# Mutating a minibinder against KHG/KDPG aldolase

The target is KHG/KDPG aldolase from Candidatus Puniceispirillum marinum.

Target sequence: MTIDDVLGLGHVMPVIVIDDASKAVPLAKTLLANDIRTIEITLRTSAALDSIAAIADQCPDMVVGAGTILSPELALASASAGARFVVSPGSTEAVIKGCQDADIPLLPGASTVSEMMALAERGFDVIKFFPAMAAGGPKFIKSLASPLPHLTFCPTGGITEATAPDWLSLPNVPCLGGSWIAPATLINDGDWDRIGAHAKAASLL

Starting binder: PSEEERKEAEREAKLPLLDEVEKLLIRRQKTQKKIYERMMKEASEAGDEKALKEIQEEYKKLQKRFAELFKLLPKRRKIVAS

Structure prediction before any mutation:
């Protein structure tokens, strides 16, 4: 399964901070029931790896990935937990090699044209634009369609339900990352009804 | 600190994560074995030979995947013979 395959499963990928691994499978089932087939679990909490494993083992129809891959060891940890892809906020040689060694697809992050060009030279044609709003917004990515016509982008960072259409109208943005679908507070409260409503709305974008 | 001392400290700082990874792999192998054994039993009892073959092939791929990931763990640990 390639990154193109993952991003082709829907227009919005929930980006998750999870504090309690026991919430992982109910969250994944709620998203899946509302037509969201992908999930990015950030490695920012001690519950993240166990959450990825629980989803991989108990909800295999959900394509689970790990976000915030800052080292080759975290790429190995994510692959070992059963992640089907990994996402990094930026790109380093060590992270890229770690993902190659663990044989796990990487969605590499970049915020500048030179970084995007460097990734293209390495054979990446799908790039995470991060942090999307702070780094230049939809106008920045729109400007890249002509000079970088073979690159597509997954913008992530600061995107809301209201602003998502601005990004998805762009020909070089097949999917975006968003945290509004399943905020940590709703996950911690077990508010699956509200998460489900957010997921259904996101699936129709 | 010397370059050698710095490299040793970096290796030691990674050990807690890599120990967690090994435990996670072992736990996932056990869980996946139970899941696939149940799926194969159900397919066999239903007489669905096509599904049984597909499940067996998926499980073989998963077993190979676990073996590959185990090879990436630090060599300080001896490989446990299966």
């Amino acid at each position: 399964m390639t990154i193109d395959d993952v991003l082709g499963l829907g227009h919005v990928m929930p980006v998750i901070v999870i504090d309690d691994a026991s919430k992982a499978v109910p969250l994944a089932k709620t998203l899946l029931a509302n037509d969201i087939r992908t999930i990015e679990i950030t490695l920012r909490t001690s519950a993240a790896l166990d959450s990825i494993a629980a989803i991989a083992d108990q909800c295999p129809d959900m394509v689970v990935g790990a976000g915030t891959i800052l080292s080759p060891e975290l790429a190995l940890a994510s692959a070992s937990a059963g992640a089907r892809f990994v996402v990094s906020p930026g790109s380093t040689e060590a992270v890229i090699k770690g993902c190659q060694d663990a044989d796990i697809p990487l969605l590499p992050g970049a915020s500048t044209v030179s970084e995007m060009m460097a990734l293209a030279e390495r054979g990446f044609d799908v790039i995470k634009f991060f942090p999307a709003m702070a780094a230049g917004g939809p106008k920045f990515i729109k400007s890249l369609a002509s000079p970088l016509p073979h690159l597509t982008f997954c913008p992530t960072g600061g995107i809301t339900e209201a602003t998502a259409p601005d990004w998805l109208s762009l020909p070089n943005v097949p999917c975006l990352g968003g945290s509004w679908i399943a905020p940590a507070t709703l996950i911690n409260d077990g508010d699956w009804d509200r998460i489900g409503a957010h997921a259904k709305a996101a699936s129709l974008l | 600190p010397s370059e050698e001392e710095r490299k040793e400290a970096e290796r030691e700082a990674k050990l807690p994560l890599l120990d967690e990874v090994e435990k996670l792999l072992i736990r996932r192998q056990k869980t996946q074995k139970k899941i696939y054994e149940r799926m194969m039993k159900e397919a066999s009892e239903a007489g669905d030979e096509k599904a049984l073959k597909e499940i067996q092939e998926e499980y073989k791929k998963l077993q190979k995947r676990f073996a590959e990931l185990f090879k990436l763990l630090p060599k300080r640990r001896k490989i446990v013979a299966s």

Every structure and binding outcome described here is a computational prediction, not a measurement.

## Design 1

The mutations are K14N/L69F/L72R. In binder helix 1, K14 forms a salt bridge with target E73; in helix 2, L69 rests on target A79, and L72 on target L76 and A102. Think of this set as a large downgrade to predicted binding.

N14 still touches E73 but loses the salt bridge. F69 spreads onto target L76 and S80, and R72 adds a hydrogen bond to the target D101 backbone. These gains may not repay the lost charge pair and the placing of arginine on a nonpolar patch. The starting binder remains the running best.

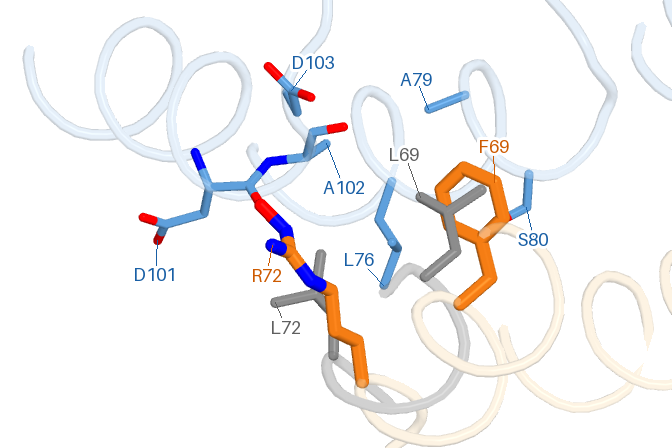
L69F and L72R near target L76, A79 and A102, with old side chains gray, new ones orange and target residues blue. The close-ups each come from a single predicted structure, whose polar contacts are dashed; a bond that most other predictions lack is treated as absent in the text.

## Design 2

K33G/S44A/K61R changes helical positions with no lasting target contact. Note: these mutations are expected to leave the complex about as stable as before.

The new residues also stay clear of the target, which probably explains the tolerance. They are not kept.

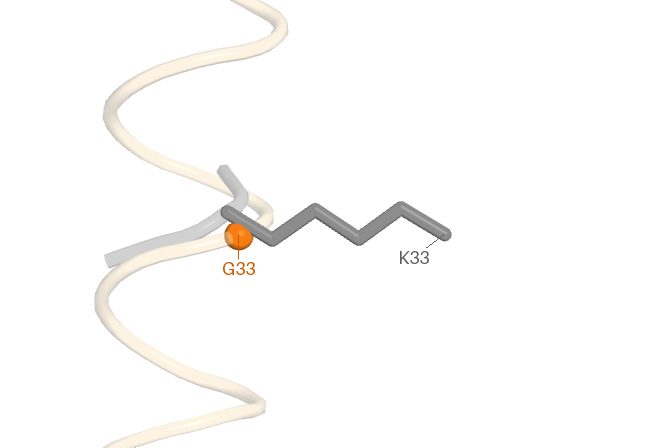
K33G, with no target residue near enough to draw.

## Design 3

In E20D/L25K/L69I, helix 1 residues E20 and L25 respectively graze target L49 and lie against target S80, while L69 covers target A79. In the presence of these mutations, predicted binding appears greatly diminished.

No reliable bound arrangement emerges. Charge at position 25 or a differently branched side chain at 69 could disrupt close packing.

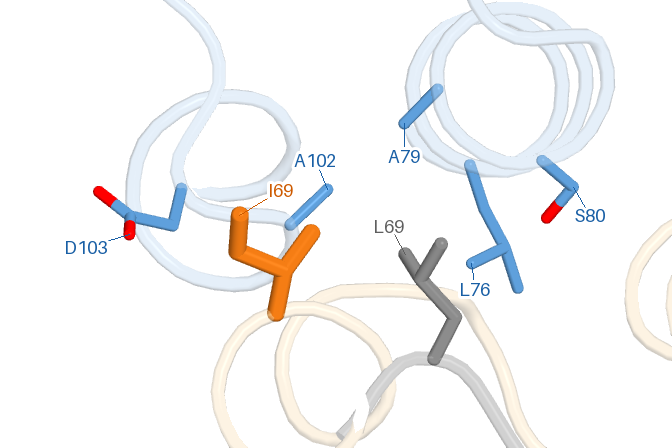
L69I, overlaid on the earlier pose, near target A79 and S80.

## Design 4

L18V/V21L/L69M exchanges only nonpolar residues. In helix 1, L18 brushes target E73 and L76, and V21 sits on target A77; L69 meets target A79. With these mutations, the binder's predicted hold loosens sharply.

L21 and M69 keep their alanine partners, but V18 loses contact and binder L17 leaves E73. Shape may matter as much as hydrophobicity against such small target side chains.

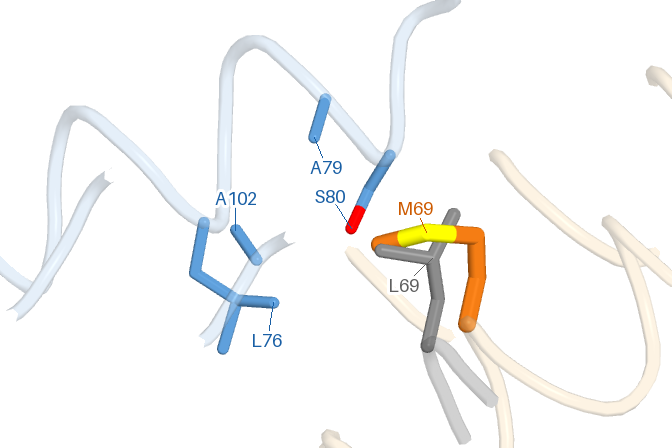
L69M near target L76, A79 and S80.

## Design 5

M40I/K61R/R76H alters one residue in helix 1 and two in helix 2, none in steady contact with the target. Think of the combination as an upgrade to predicted binding.

I40 and R61 make no lasting contact, but H76 settles against target P72 and L76. Binder V21 also gains target L76, and binder V80 reaches target E73. The broader interface plausibly helps, although no mutation is tested alone. This design becomes the running best.

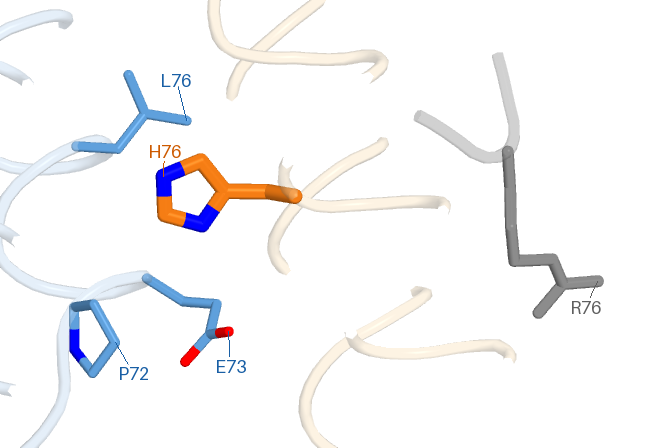
R76H near target P72, E73 and L76, with the old binder overlaid on the new pose.

## Design 6

Next comes V21S/Q32R/L69F. V21 packs against target L76 and A77, Q32 in helix 1 hydrogen-bonds to target D57, and L69 contacts target A79. Note: this set is expected to weaken the complex severely.

The binder finds no convincing placement. Arginine could in principle pair with D57, but polar serine at 21 and a bulky ring at 69 may spoil the nonpolar fit.

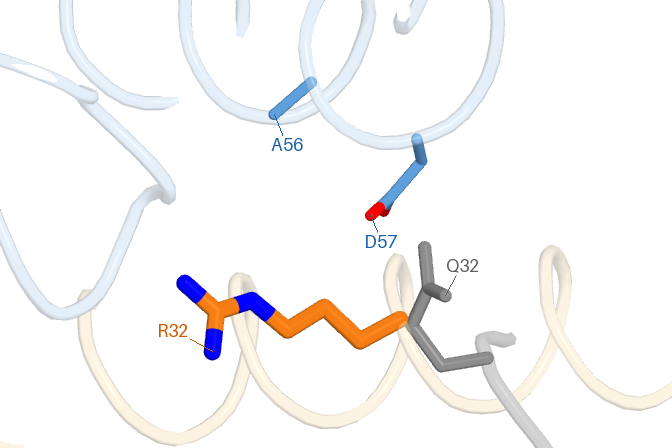
Q32R, overlaid on the earlier pose, near target A56 and D57.

## Design 7

In P16A/L24I/S82Q, only L24, in helix 1, has a steady partner, target A81; P16 lies in the same helix and S82 at the chain's end. In the presence of these mutations, modelled binding appears enhanced.

I24 touches target L49 as well as A81, and binder R28 adds packing against target D57. A16 and Q82 stay off the target, though replacing proline may steady the helix. Either effect could contribute. All three mutations join the running best.

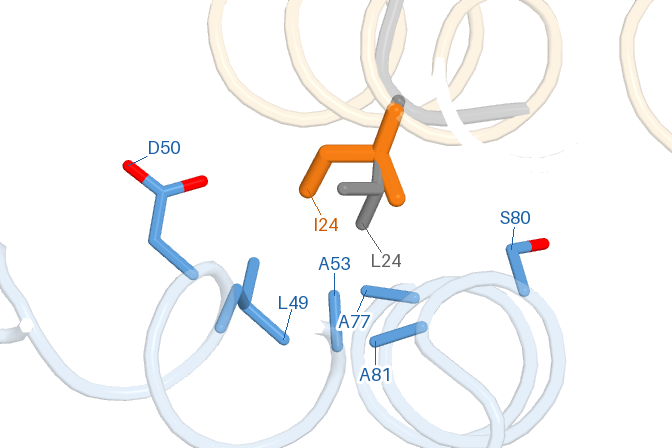
L24I near target L49, A53 and A81.

## Design 8

The mutations are L17M/R28N/L69H. In helix 1, L17 covers target E73, L74 and A77. R28 lies across target A53 and A81, forms a salt bridge with D57 and hydrogen-bonds to the S80 and A81 backbone. L69 rests on target A79. With this set, the predicted hold slackens greatly.

M17 shifts to target L49, and N28 retains only the S80 bond. H69 bonds to the target A102 backbone, while binder R65 loses its own bond there. Asparagine seems too short, and lacks the charge, to replace arginine.

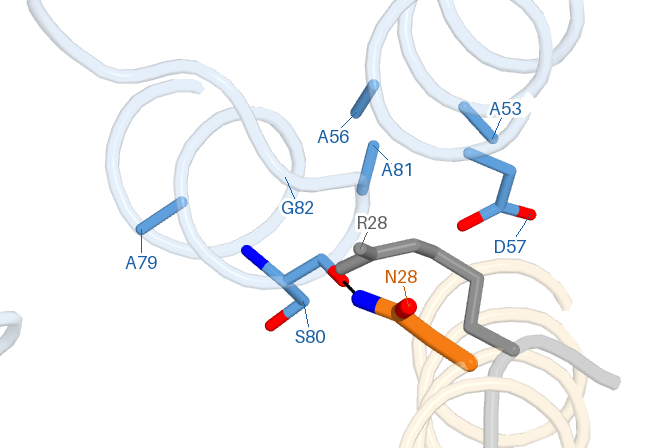
R28N near target D57, S80 and A81.

## Design 9

L17W/R28K/L73V changes the same two helix 1 residues, plus L73 in helix 2, which skims target L76. Think of it as a downgrade to predicted binding.

W17 contacts target L49 and L74, giving up E73 and A77, while V73 still skims L76. K28 preserves the D57 salt bridge and the A81 contacts but loses A53 and the S80 bond. Lysine's retained charge may explain why this decline is milder than in design 8.

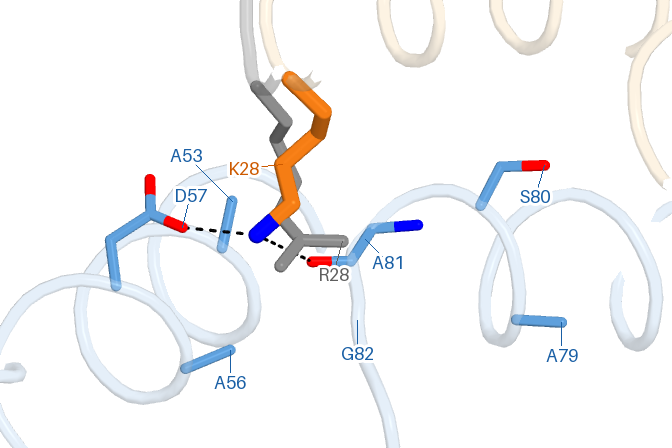
R28K near target A53, D57 and A81.

## Design 10

I24L/Q29M/I35K lies wholly in helix 1. I24 touches target L49 and A81, Q29 has no steady partner, and I35 grazes target D57. Note: these mutations are expected to leave the complex essentially unchanged in strength.

L24 loses L49, M29 stays free, and K35 bonds to the D57 backbone. Gains and losses may cancel, so isoleucine at 24 is not clearly essential. The running best stands.

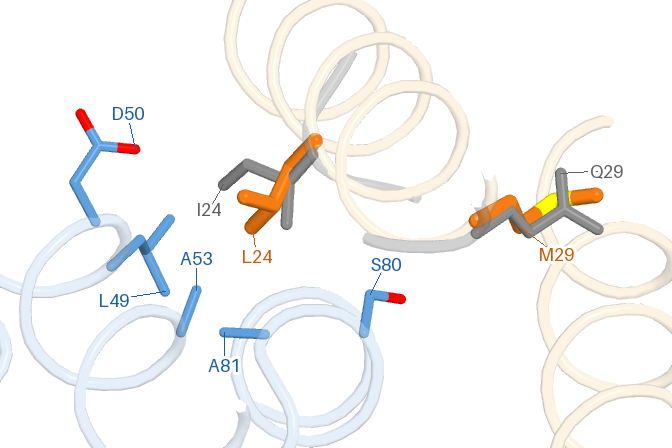
I24L and Q29M near target L49, S80 and A81.

## Design 11

In V21N/R65E/L72I, V21 contacts target A77, and L72 contacts target L76, D101 and A102. R65, in helix 2, hydrogen-bonds to the backbone of target loop residue D103 and neighboring A102. In the presence of these mutations, computed binding appears much diminished.

No dependable complex is modelled. Glutamate cannot donate arginine's hydrogen bonds and may repel D103, while asparagine probably suits A77 poorly.

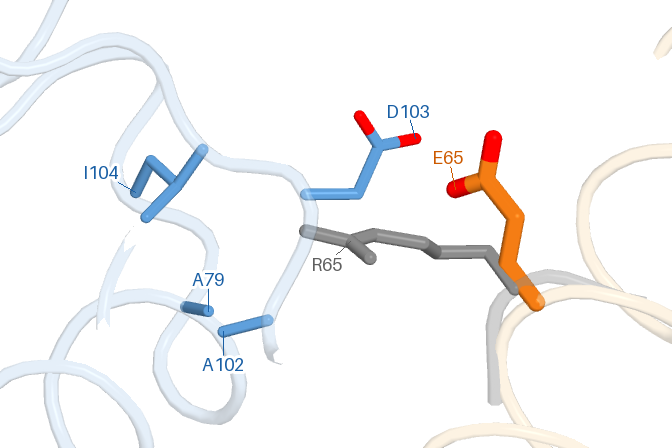
R65E, overlaid on the earlier pose, near target A102 and D103.

## Design 12

R27K/R28L/L72V changes R27, the helix 1 salt-bridge partner of target D50, along with R28 beside target D57 and L72 on target L76. With these mutations, the predicted hold loosens drastically.

The binding position becomes uncertain. Leucine offers none of R28's polar bonds, and valine may be too short to pack at 72.

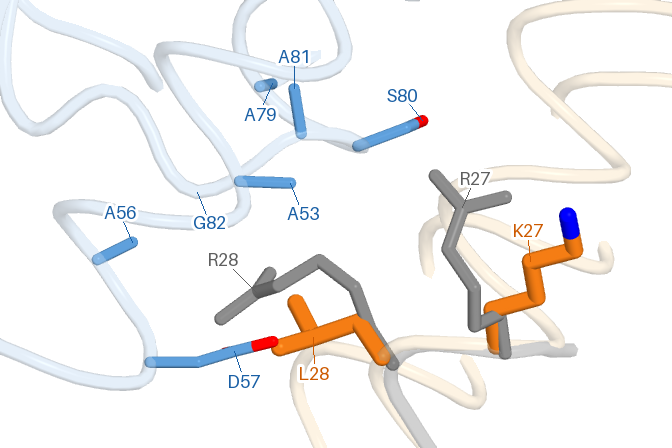
R27K and R28L, overlaid on the earlier pose, near target D57 and A81.

## Design 13

In L18A/R28H/Q32H, L18 leans on target E73, while R28 and Q32 both bond to target D57. Think of this trio as a major downgrade to predicted binding.

A18 loses contact and H32 only brushes D57. H28 hydrogen-bonds to D57 and the target A81 backbone, but the salt bridge and target S80 bond disappear. Mostly neutral histidine is probably an incomplete substitute for arginine.

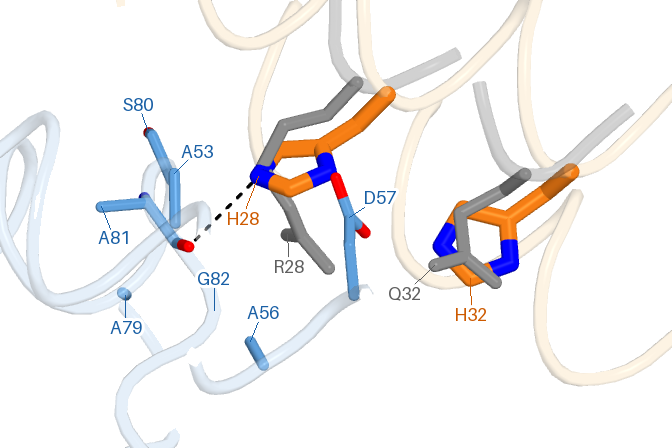
R28H and Q32H near target A53, D57 and A81.

## Design 14

E20A/R28V/L72F replaces E20, which lies near the like-charged target D50, R28 at target D57, and L72 at target L76 and A102. Note: the set is expected to weaken the complex greatly.

No well-defined pose results. Any relief of charge repulsion is presumably outweighed by the loss of R28's bonds or by crowding at 72.

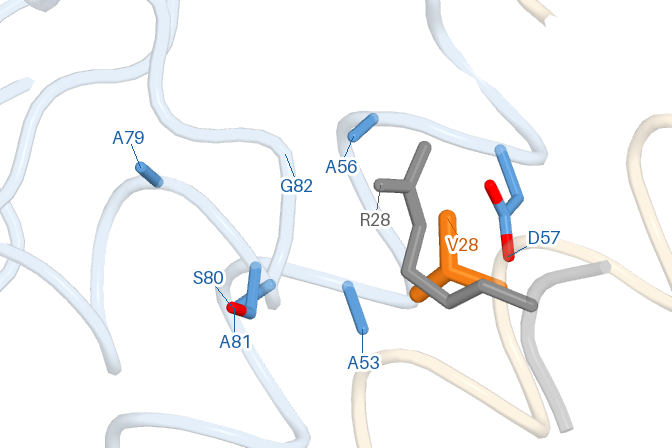
R28V, overlaid on the earlier pose, near target D57, S80 and A81.

## Design 15

In K14N/L18Y/L69T, K14 and L18 both touch target E73, and L69 touches target A79. In the presence of these mutations, predicted binding appears strongly diminished.

N14 and Y18 keep E73, and Y18 adds target L76. T69 trades A79 for target S80, and binder R65 loses its contacts with target A102 and D103. L69 may therefore help position helix 2.

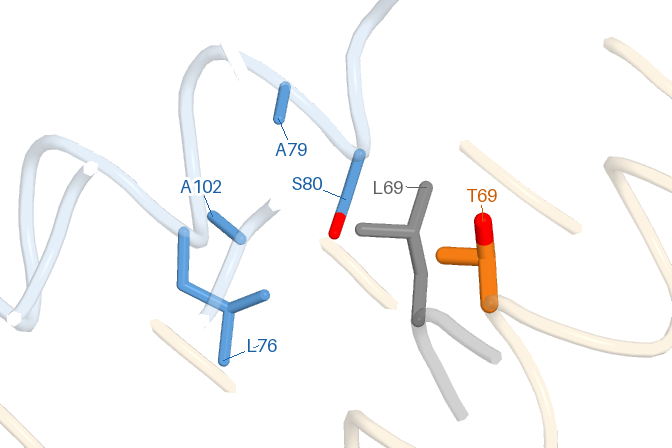
L69T near target A79, S80 and A102.

## Design 16

R28E/R65E/V80L alters the arginines facing target D57 and D103, and V80, which meets target E73 from helix 2. With these mutations, the expected hold becomes far looser.

The model gives no trustworthy placement. Both glutamates would face acidic target residues, so repulsion probably compounds the lost hydrogen bonds.

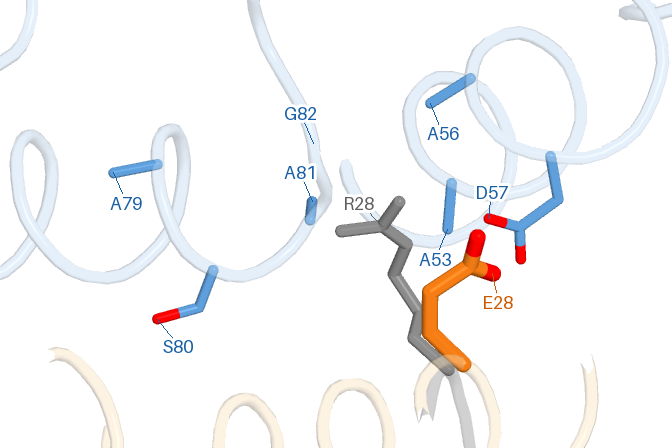
R28E, overlaid on the earlier pose, near target D57 and A81.

## Design 17

In K30P/Q32E/H76R, K30 in helix 1 has no steady partner, Q32 bonds to target D57, and H76 lies on target P72 and L76. Think of this set as roughly neutral for predicted binding.

P30 stays off the target, and E32 brings like charge near D57. R76 keeps histidine's packing and forms salt bridges with target E73 and D101, perhaps offsetting that repulsion and any strain from proline. Histidine thus seems replaceable, but the running best is retained.

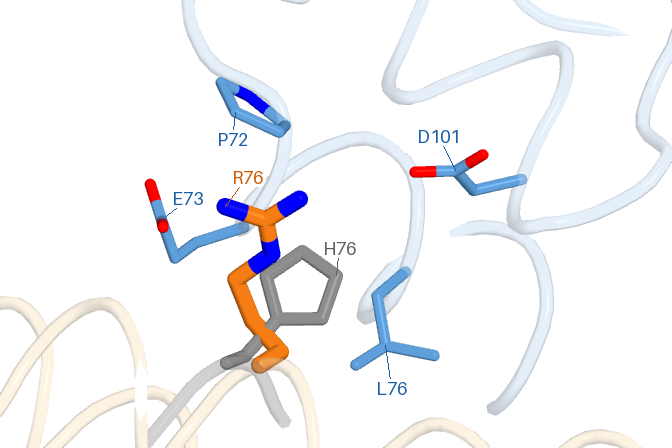
H76R near target P72, E73, L76 and D101.

## Design 18

K14S/R27K/R28F changes the basic residues contacting target E73, D50 and D57, respectively. Note: these mutations are expected to weaken the complex substantially.

No credible bound structure is obtained. Phenylalanine cannot reproduce R28's salt bridge or hydrogen bonds, though the other mutations may share responsibility.

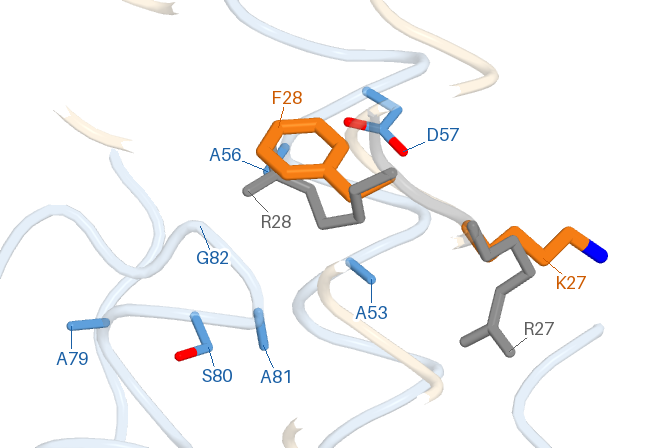
R27K and R28F, overlaid on the earlier pose, near target A53, D57 and A81.

## What the predictions favor

The best overall is design 7, carrying P16A/L24I/M40I/K61R/R76H/S82Q. It has a confidently modelled interface and is predicted to bind far better than the starting binder.

Final binder: PSEEERKEAEREAKLALLDEVEKILIRRQKTQKKIYERMIKEASEAGDEKALKEIQEEYKRLQKRFAELFKLLPKHRKIVAQ

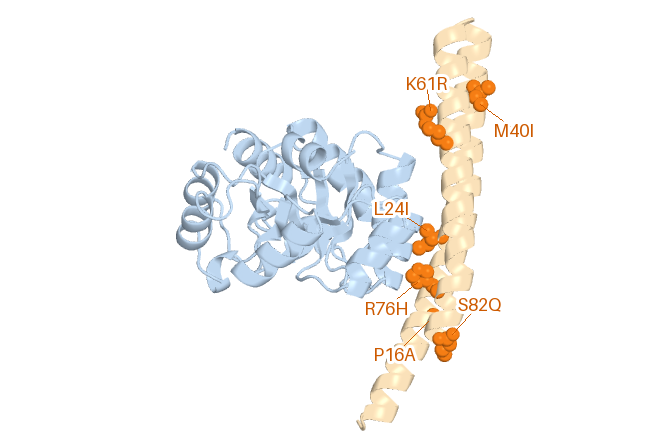
The final complex, with the target pale blue, the binder pale orange and mutated side chains as orange spheres.

The predictions favor closely fitted nonpolar side chains over the target's alanine-rich helices: binder L17 and V21 on target A77, isoleucine or leucine at 24 on A81, L25 on S80, L69 on A79, and L72 on L76 and A102. Histidine or arginine at binder position 76 can extend this packing to target P72.

Around that patch, they favor arginines facing acidic groups and backbone oxygens: binder R28 at target D57, S80 and A81, R65 at A102 and D103, and R27 at D50.

Every design that replaces binder V21, R28, R65, L69 or L72 is predicted to bind more weakly, although each also carries other mutations. The predictions argue against glutamate in place of the anchoring arginines, polar residues in the nonpolar center, and even conservative changes of shape at 21, 69 and 72.